Side-chain changes in a minibinder against an antirestriction protein

This site on an antirestriction protein from Enterobacterales posed a problem of mixed chemistry. Its helices and strands presented methionine, leucine and aromatic side chains among charged ones, so a binder had to cover greasy surface while accommodating the polar groups beside it.

The target sequence: MSFEPTIPAITAADVKARARMKFLPTLFGSAYLRGESAVYSLAQYYSEDYQGGSWRFAELSCGGGFMYPDGDGFYQVDVQGNGFSGRMSAEVFGMFITSMALNRLSWQAYEAGEQARAKNRHVLYDNQQALCDKLIRHQEFLKAYADQHPESHQFYRAID

The starting binder, a helical protein of 81 residues: MTKEEKKEKLVKEAVDAEFGLEYLLERVKELKKEFPNATKEDLKRVIKKHFIMLFGEDDILDKTVEYAVNRIWKKYKKEEN

Backbone model:
Amino acid sequence: MSFEPTIPAITAADVKARARMKFLPTLFGSAYLRGESAVYSLAQYYSEDYQGGSWRFAELSCGGGFMYPDGDGFYQVDVQGNGFSGRMSAEVFGMFITSMALNRLSWQAYEAGEQARAKNRHVLYDNQQALCDKLIRHQEFLKAYADQHPESHQFYRAID
Amino acid sequence: MTKEEKKEKLVKEAVDAEFGLEYLLERVKELKKEFPNATKEDLKRVIKKHFIMLFGEDDILDKTVEYAVNRIWKKYKKEEN
């Protein structure tokens, strides 16, 4: 006889418009300006269908969240590095773009921490290590949410 | 209250919230760092673009953008001294 515990589903809650500015540091930590900018530039880079416009924000029940384009559109995504080409819903496109932004920021925080360590700037090093760890955790939370999504295969192919 | 009035209030509340002014001030500092001769009108364009991305509704944001820019431009100039 075997017993398998249930794992609670991860839920996403809409971040109301009045709270979106303060959600940026919740999502991206101290790198929130660069994080927001990375989302917009990466969306443009990966999809010719992205033409600007408004974004919605989702907070995940496990922590972190993502930004995604408003509306019901689909986005053709082309990732030159791994050869992925496919269409994503606005939600999964946003999850993909946010994951890529978090990844970029985590490497920047790692590199900034190494530069601080080399100059014996220990407080700055500690802050950048904490930022890097937060950004990595938020990537893992987003992946866990993506596991539940019908478009999970496309998400994972794109970020690979 | 009209649809426009509700939206204006929403954006003003976000701007006046604990972090809203800090976010906008950091955007001004970033703009000035890259473009030292940036004008108040340049700031209006940048803030309007970000408001459209964050709040969505571009047709009724002009006076709300002006409100935000006036708050932040005054604060930036004070801190520059």
């Amino acid at each position: 006889m075997s017993f398998e515990p249930t794992i609670p589903a991860i839920t996403a809650a809409d971040v109301k418009a009045r709270a979106r500015m303060k959600f940026l540091p919740t999502l991206f930590g101290s790198a929130y300006l660069r994080g927001e900018s990375a989302v917009y530039s990466l969306a443009q880079y990966y999809s010719e269908d992205y033409q600007g416009g408004s974004w919605r924000f989702a907070e995940l029940s496990c922590g972190g969240g993502f930004m995604y384009p408003d509306g019901d559109g689909f986005y053709q995504v082309d990732v030159q590095g791994n050869g992925f080409s496919g269409r994503m819903s606005a939600e999964v496109f946003g999850m993909f773009i946010t994951s890529m932004a978090l990844n970029r920021l985590s490497w920047q925080a790692y590199e900034a921490g190494e530069q601080a360590r080399a100059k014996n700037r220990h407080v700055l090093y500690d802050n950048q290590q904490a930022l890097c760890d937060k950004l990595i955790r938020h990537q893992e939370f987003l992946k866990a949410y993506a596991d539940q999504h019908p478009e999970s295969h496309q998400f994972y192919r794109a970020i690979d | 209250m009209t649809k426009e009035e509700k939206k204006e209030k929403l954006v003003k509340e976000a701007v006046d919230a604990e972090f809203g002014l800090e976010y906008l001030l950091e955007r001004v500092k970033e703009l000035k760092k890259e473009f030292p001769n940036a004008t108040k009108e340049d700031l209006k364009r940048v803030i309007k673009k970000h408001f459209i991305m964050l709040f969505g509704e571009d047709d009724i944001l002009d006076k709300t953008v002006e409100y935000a820019v006036n708050r932040i431009w005054k604060k930036y100039k004070k801190e520059e001294n």

All structures and changes in binding described here were computed, and none was measured. Each mutant was made from the working design, the best one up to that point.

1. Phe19Ile/Met53Glu changed two binder helices. Phe19, in helix 2, lay against target Met21, Lys22, Pro25 and Tyr32; Met53, in helix 3, touched target Tyr40 and shared a backbone hydrogen bond with target Trp55. The mutant was predicted to be a far weaker binder than the start. It had no reliable docked position. Losing the ring or putting a charge beside aromatic surface could each have been responsible.

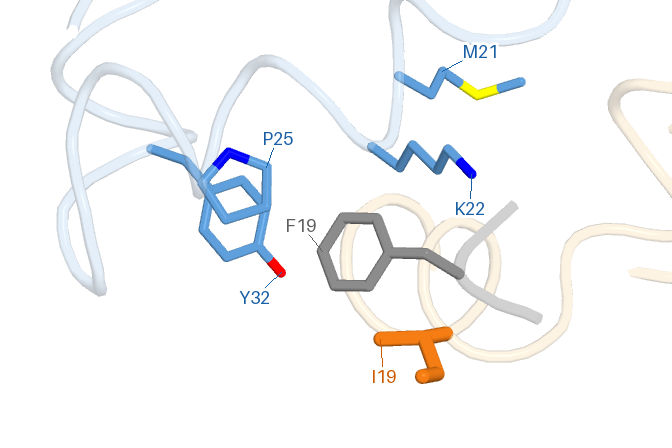
Phe19Ile overlaid on the earlier pose, with the old side chain gray, the new one orange, and target Met21, Lys22, Pro25 and Tyr32 blue. Throughout, dashed lines are the polar contacts of just the one model drawn; the text follows the consensus of the predictions, so the two can differ.

2. Glu26Met/Glu30Asn replaced two helix 2 acids that grazed target Leu33, the first also brushing Tyr32. This form was predicted to perform on a par with the working design, which was retained. The new side chains made equally glancing contacts, suggesting that both positions were peripheral.

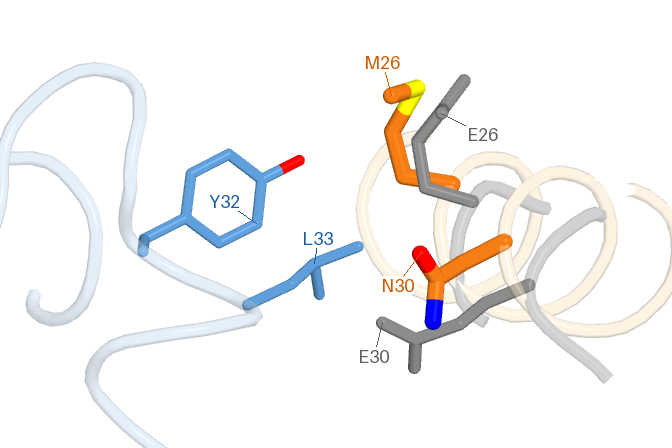
Glu26Met/Glu30Asn beside target Tyr32 and Leu33.

3. Ala14Ile enlarged a helix 1 residue resting against target Arg18. In predicted binding it fell far short of the working design. No dependable complex emerged, probably because a branched side chain could not fit where a methyl group had sat.

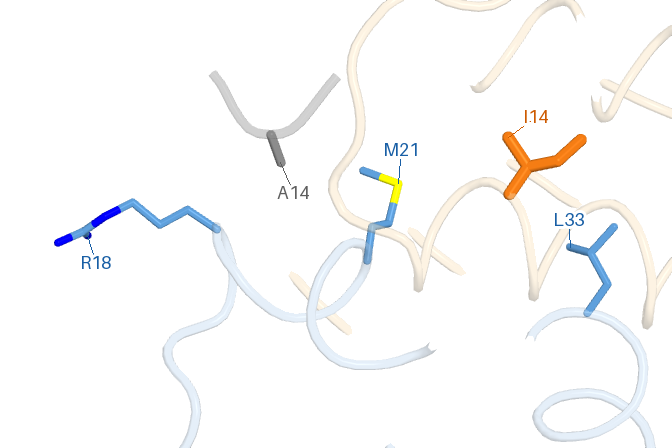
Ala14Ile overlaid on the earlier pose, near target Arg18, Met21 and Leu33.

4. His50Arg/Leu54Tyr altered helix 3. His50 skimmed target Glu36, while Leu54 touched target Met21 and Phe57 and hydrogen-bonded through its backbone to target Arg20. The mutant was modelled as about equally effective and was not kept. Arg50 formed a salt bridge with target Glu36 and a hydrogen bond to Ser37. Tyr54 added packing against target Arg20 and Leu24 and a hydrogen bond to Glu36, though binder Phe55 left target Met21. The cost of stripping water from polar groups may have offset the added contacts.

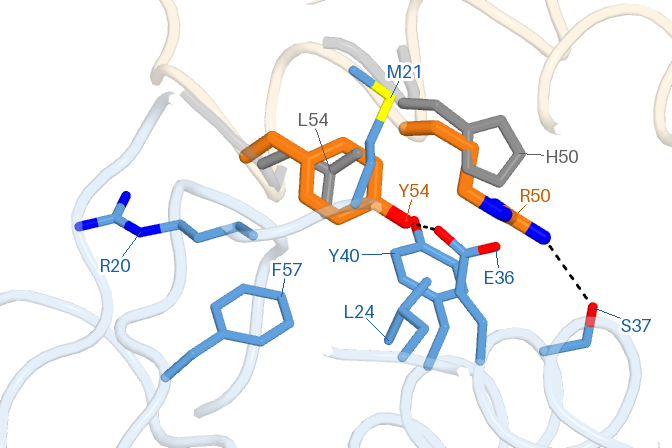
His50Arg/Leu54Tyr among target Arg20, Met21, Leu24, Glu36, Ser37 and Phe57.

5. Tyr23Arg replaced a helix 2 ring that nestled among target Met21, Leu24, Tyr32 and Leu33 and hydrogen-bonded to Glu36. The arginine form was predicted to perform far worse than the working design. It could not be placed with confidence. Although arginine can pair with an acid, it presumably could not replace the ring among those hydrophobic neighbours.

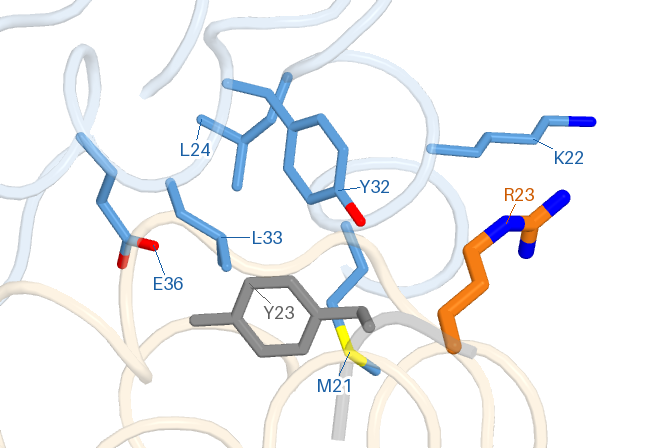
Tyr23Arg overlaid on the earlier pose, with target Met21, Leu24, Tyr32, Leu33 and Glu36.

6. Leu54Asp put an acid in place of the leucine touching target Met21 and Phe57. It underperformed the working design by a wide computed margin. No convincing binding mode was found, likely because burying a short, charged side chain against nonpolar surface was too costly.

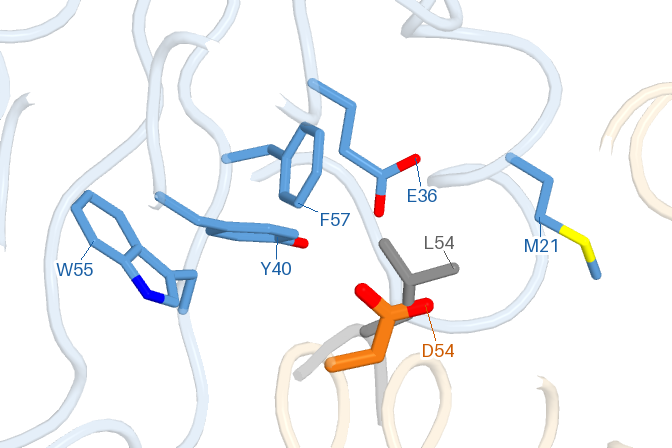
Leu54Asp overlaid on the earlier pose, near target Met21, Glu36 and Phe57.

7. Leu10Glu/Leu54Phe changed the helix 1 leucine lying on target Ala17 and Arg18, along with the leucine against target Met21 and Phe57. The mutant was a stronger predicted binder and became the working design. Glu10 kept only the target Ala17 contact. Phe54 retained the backbone hydrogen bond and spread across target Arg20, Met21, Leu24 and Phe57, while binder Phe19 lost touch with target Met21. Fuller packing without a hydroxyl to bury was a plausible cause, but neither change was tested alone.

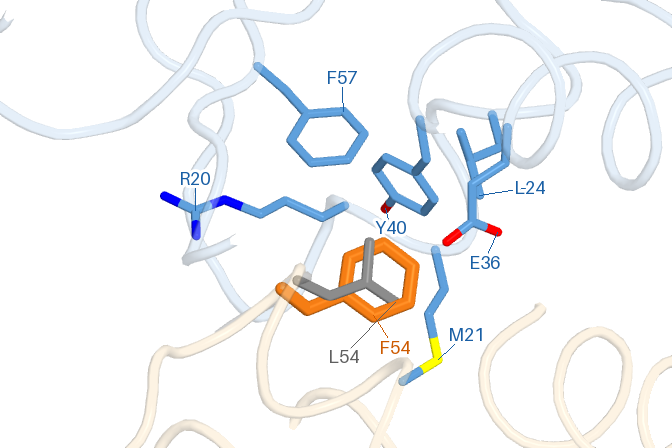
Leu54Phe among target Arg20, Met21, Leu24 and Phe57.

8. Met53Phe replaced the methionine that leaned on target Tyr40 and paired its backbone with target Trp55. This form was predicted to perform better than the working design and was carried forward. Phe53 kept the backbone bond and contacted target Glu36, Tyr40, Trp55, Phe57 and Met67. Binder Phe19 regained target Met21, and binder His50 gained a hydrogen bond to target Tyr40. A rigid ring apparently suited this aromatic patch better than a flexible chain.

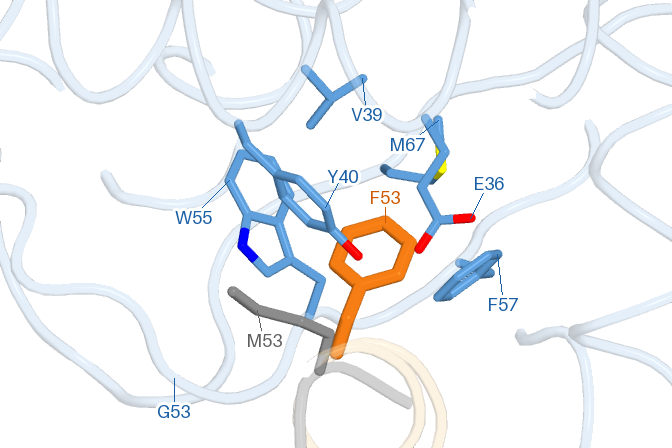
Met53Phe with target Glu36, Tyr40, Trp55, Phe57 and Met67.

9. Lys7Tyr changed a helix 1 residue that had no persistent contact with the target. It roughly matched the working design in predicted binding and was set aside. The tyrosine found no lasting partner either, as expected for a position outside the interface.

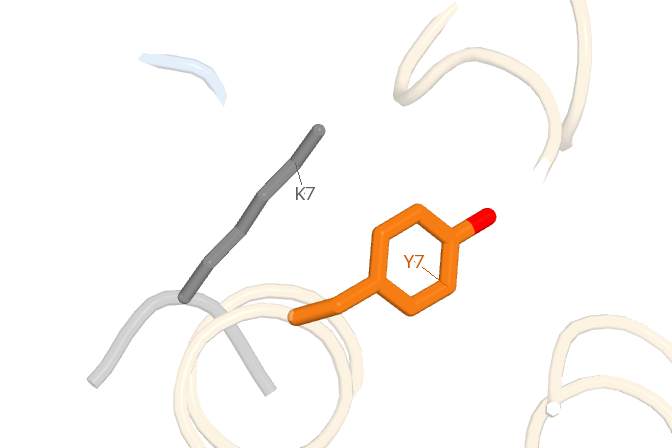
Lys7Tyr, with no target residue near enough to draw.

10. Lys7Tyr/Phe19His combined that change with replacement of the ring covering target Met21, Lys22, Pro25 and Tyr32. The mutant was modelled as a far weaker binder than the working design. Tyr7 remained unengaged, His19 held only target Lys22, and binder Phe53 lost target Met67. The diminished packing at position 19 seemed the likelier cause.

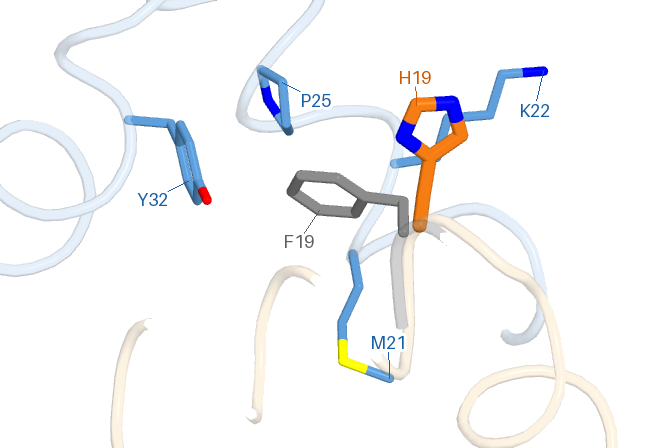
Phe19His in the double mutant, beside target Met21, Lys22, Pro25 and Tyr32.

11. Phe19His alone replaced the same ring over the same target patch. This form was predicted to perform worse than the working design. His19 again touched only target Lys22, and binder His50 lost its hydrogen bond to target Tyr40. The smaller, more polar ring was probably a poor cover for hydrophobic surface. The contacts did not clearly explain why the drop had been larger with Lys7Tyr present.

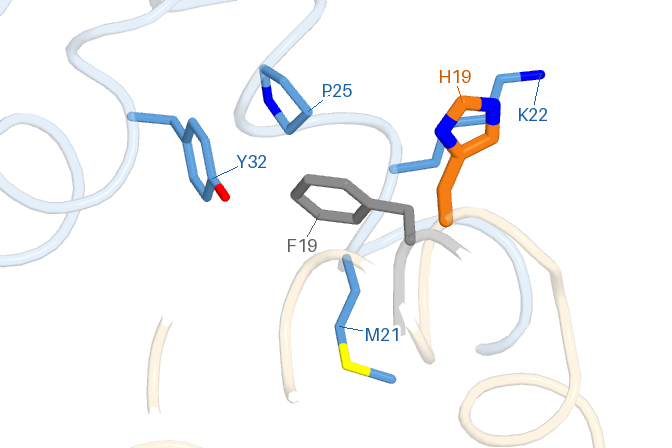
Phe19His alone, beside target Met21, Lys22, Pro25 and Tyr32.

12. His50Lys replaced a histidine that by now hydrogen-bonded to target Glu36 and Tyr40. Its computed binding fell far below that of the working design. Lys50 made only a salt bridge with target Glu36, and binder Ile52 came away from target Gly53. Histidine's shape and bonding geometry may have mattered here. Charge alone was a doubtful explanation, since arginine had been tolerated alongside Leu54Tyr.

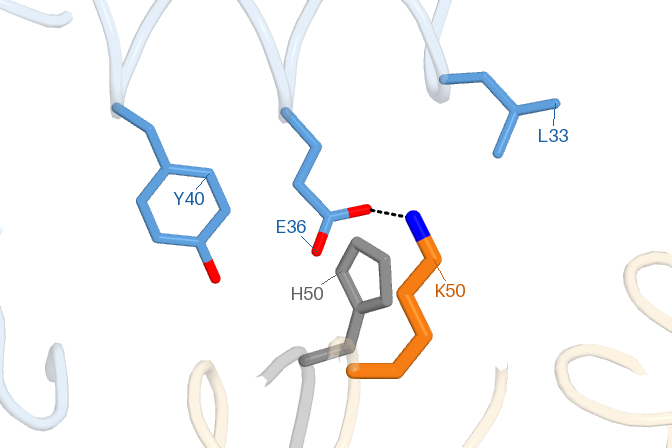
His50Lys near target Leu33, Glu36 and Tyr40.

13. Arg27Lys/Phe53Met exchanged the helix 2 arginine that touched target Leu33 and salt-bridged Glu36, and removed the ring from the patch around target Trp55. The mutant was a weaker predicted binder than the working design. Lys27 preserved both interactions, whereas Met53 reached only target Tyr40 and Trp55, and binder His50 lost its bond to target Tyr40. This pointed to the missing ring, in agreement with mutant 8, without excluding a cost from the lysine.

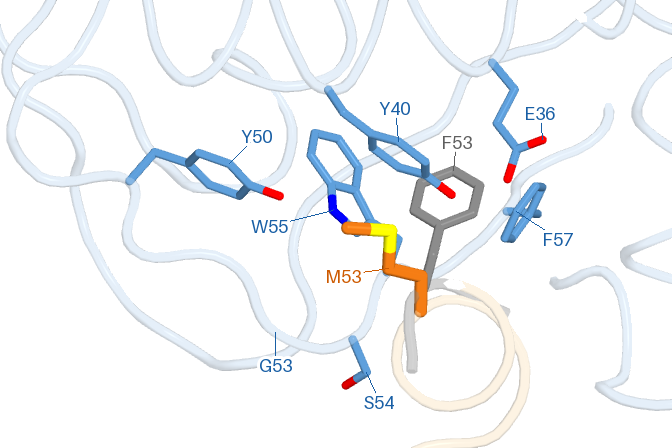
Phe53Met with target Glu36, Tyr40, Trp55 and Phe57.

14. Phe19Ile/Phe55Val replaced two binder rings that shared target Met21, the first extending to target Lys22, Pro25 and Tyr32 and the second, in helix 3, to target Ala17. This form was predicted to perform far worse than the working design. Its position on the target was uncertain. The smaller, branched side chains probably left gaps, although their separate effects were unknown.

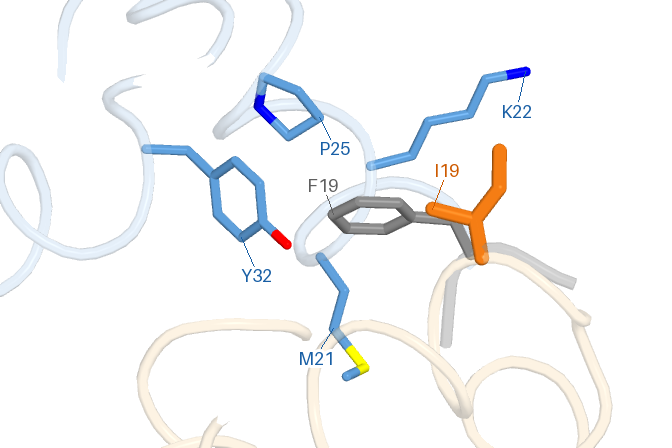
Phe19Ile overlaid on the earlier pose, against target Met21, Lys22, Pro25 and Tyr32.

15. Glu10Asp/Phe53Tyr shortened an acid that now only brushed target Ala17 and Arg18, and added a hydroxyl to the ring contacting target Glu36, Tyr40, Trp55, Phe57 and Met67. It approximately matched the working design in predicted binding and was not adopted. Asp10 grazed target Arg18. Tyr53 kept the backbone bond but touched only target Tyr40 and Trp55, and binder His50 lost its bond to target Tyr40. Methionine had made similar contacts, so aromatic character may have counted for more than any particular contact.

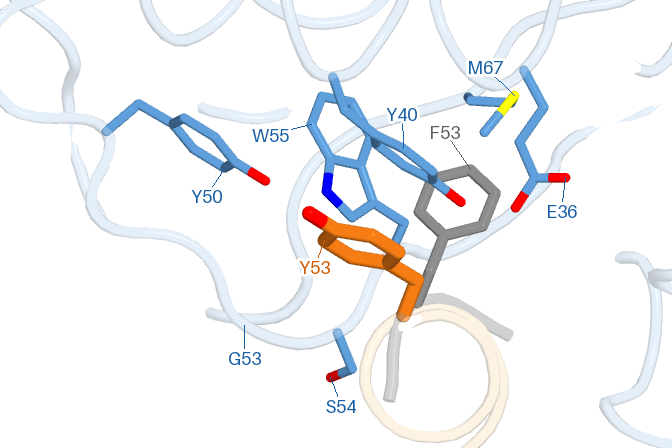
Phe53Tyr with target Glu36, Tyr40, Trp55 and Met67.

16. Lys49Phe/Ile52Gln changed two helix 3 residues, which rested on target Tyr40 and Gly53 respectively. The mutant was predicted to underperform the working design. Phe49 still met target Tyr40, but Gln52 merely skirted the target loop at Gly53 and Ser54. Looser packing there may have been responsible, though the two changes were not separated.

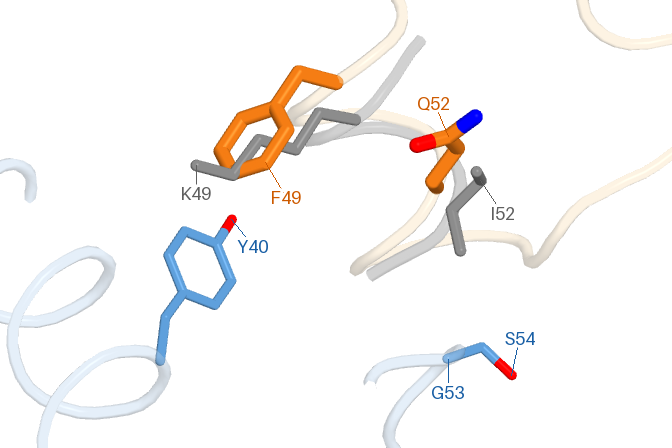
Lys49Phe/Ile52Gln beside target Tyr40, Gly53 and Ser54.

The best design overall was mutant 8, carrying Leu10Glu/Met53Phe/Leu54Phe. It was predicted to bind far better than the start, with a confidently modelled interface.

Its sequence: MTKEEKKEKEVKEAVDAEFGLEYLLERVKELKKEFPNATKEDLKRVIKKHFIFFFGEDDILDKTVEYAVNRIWKKYKKEEN

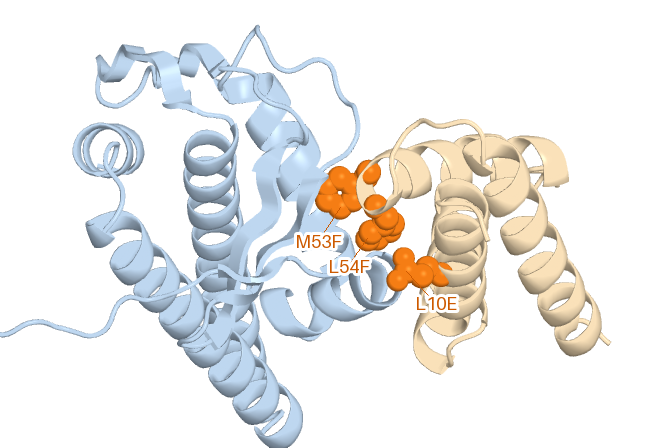
The final complex, with the target pale blue, the binder pale orange and the side chains that differ from the start as orange spheres.

For this target, the predictions favored an aromatic core on binder helices 2 and 3. Phe19 covered target Met21, Lys22, Pro25 and Tyr32, while Tyr23 combined hydrophobic packing with a hydrogen bond to target Glu36. Binder position 53 did best with a ring, phenylalanine or perhaps equally tyrosine, against target Tyr40 and Trp55. Phenylalanine at binder position 54, introduced together with Glu10, lay between target Met21, Leu24 and Phe57. Both positions also made backbone hydrogen bonds.

Around that core, the favored binder kept a small Ala14 against target Arg18, His50 and Arg27 engaging target Glu36, and nonpolar Ile52 and Phe55, although the last three were changed only in pairs. Peripheral changes at binder positions 7, 26 and 30 brought no predicted gain. The predictions argued against bulk at 14, smaller or more polar side chains at 19, arginine at 23, lysine at 50 and an acid at 54.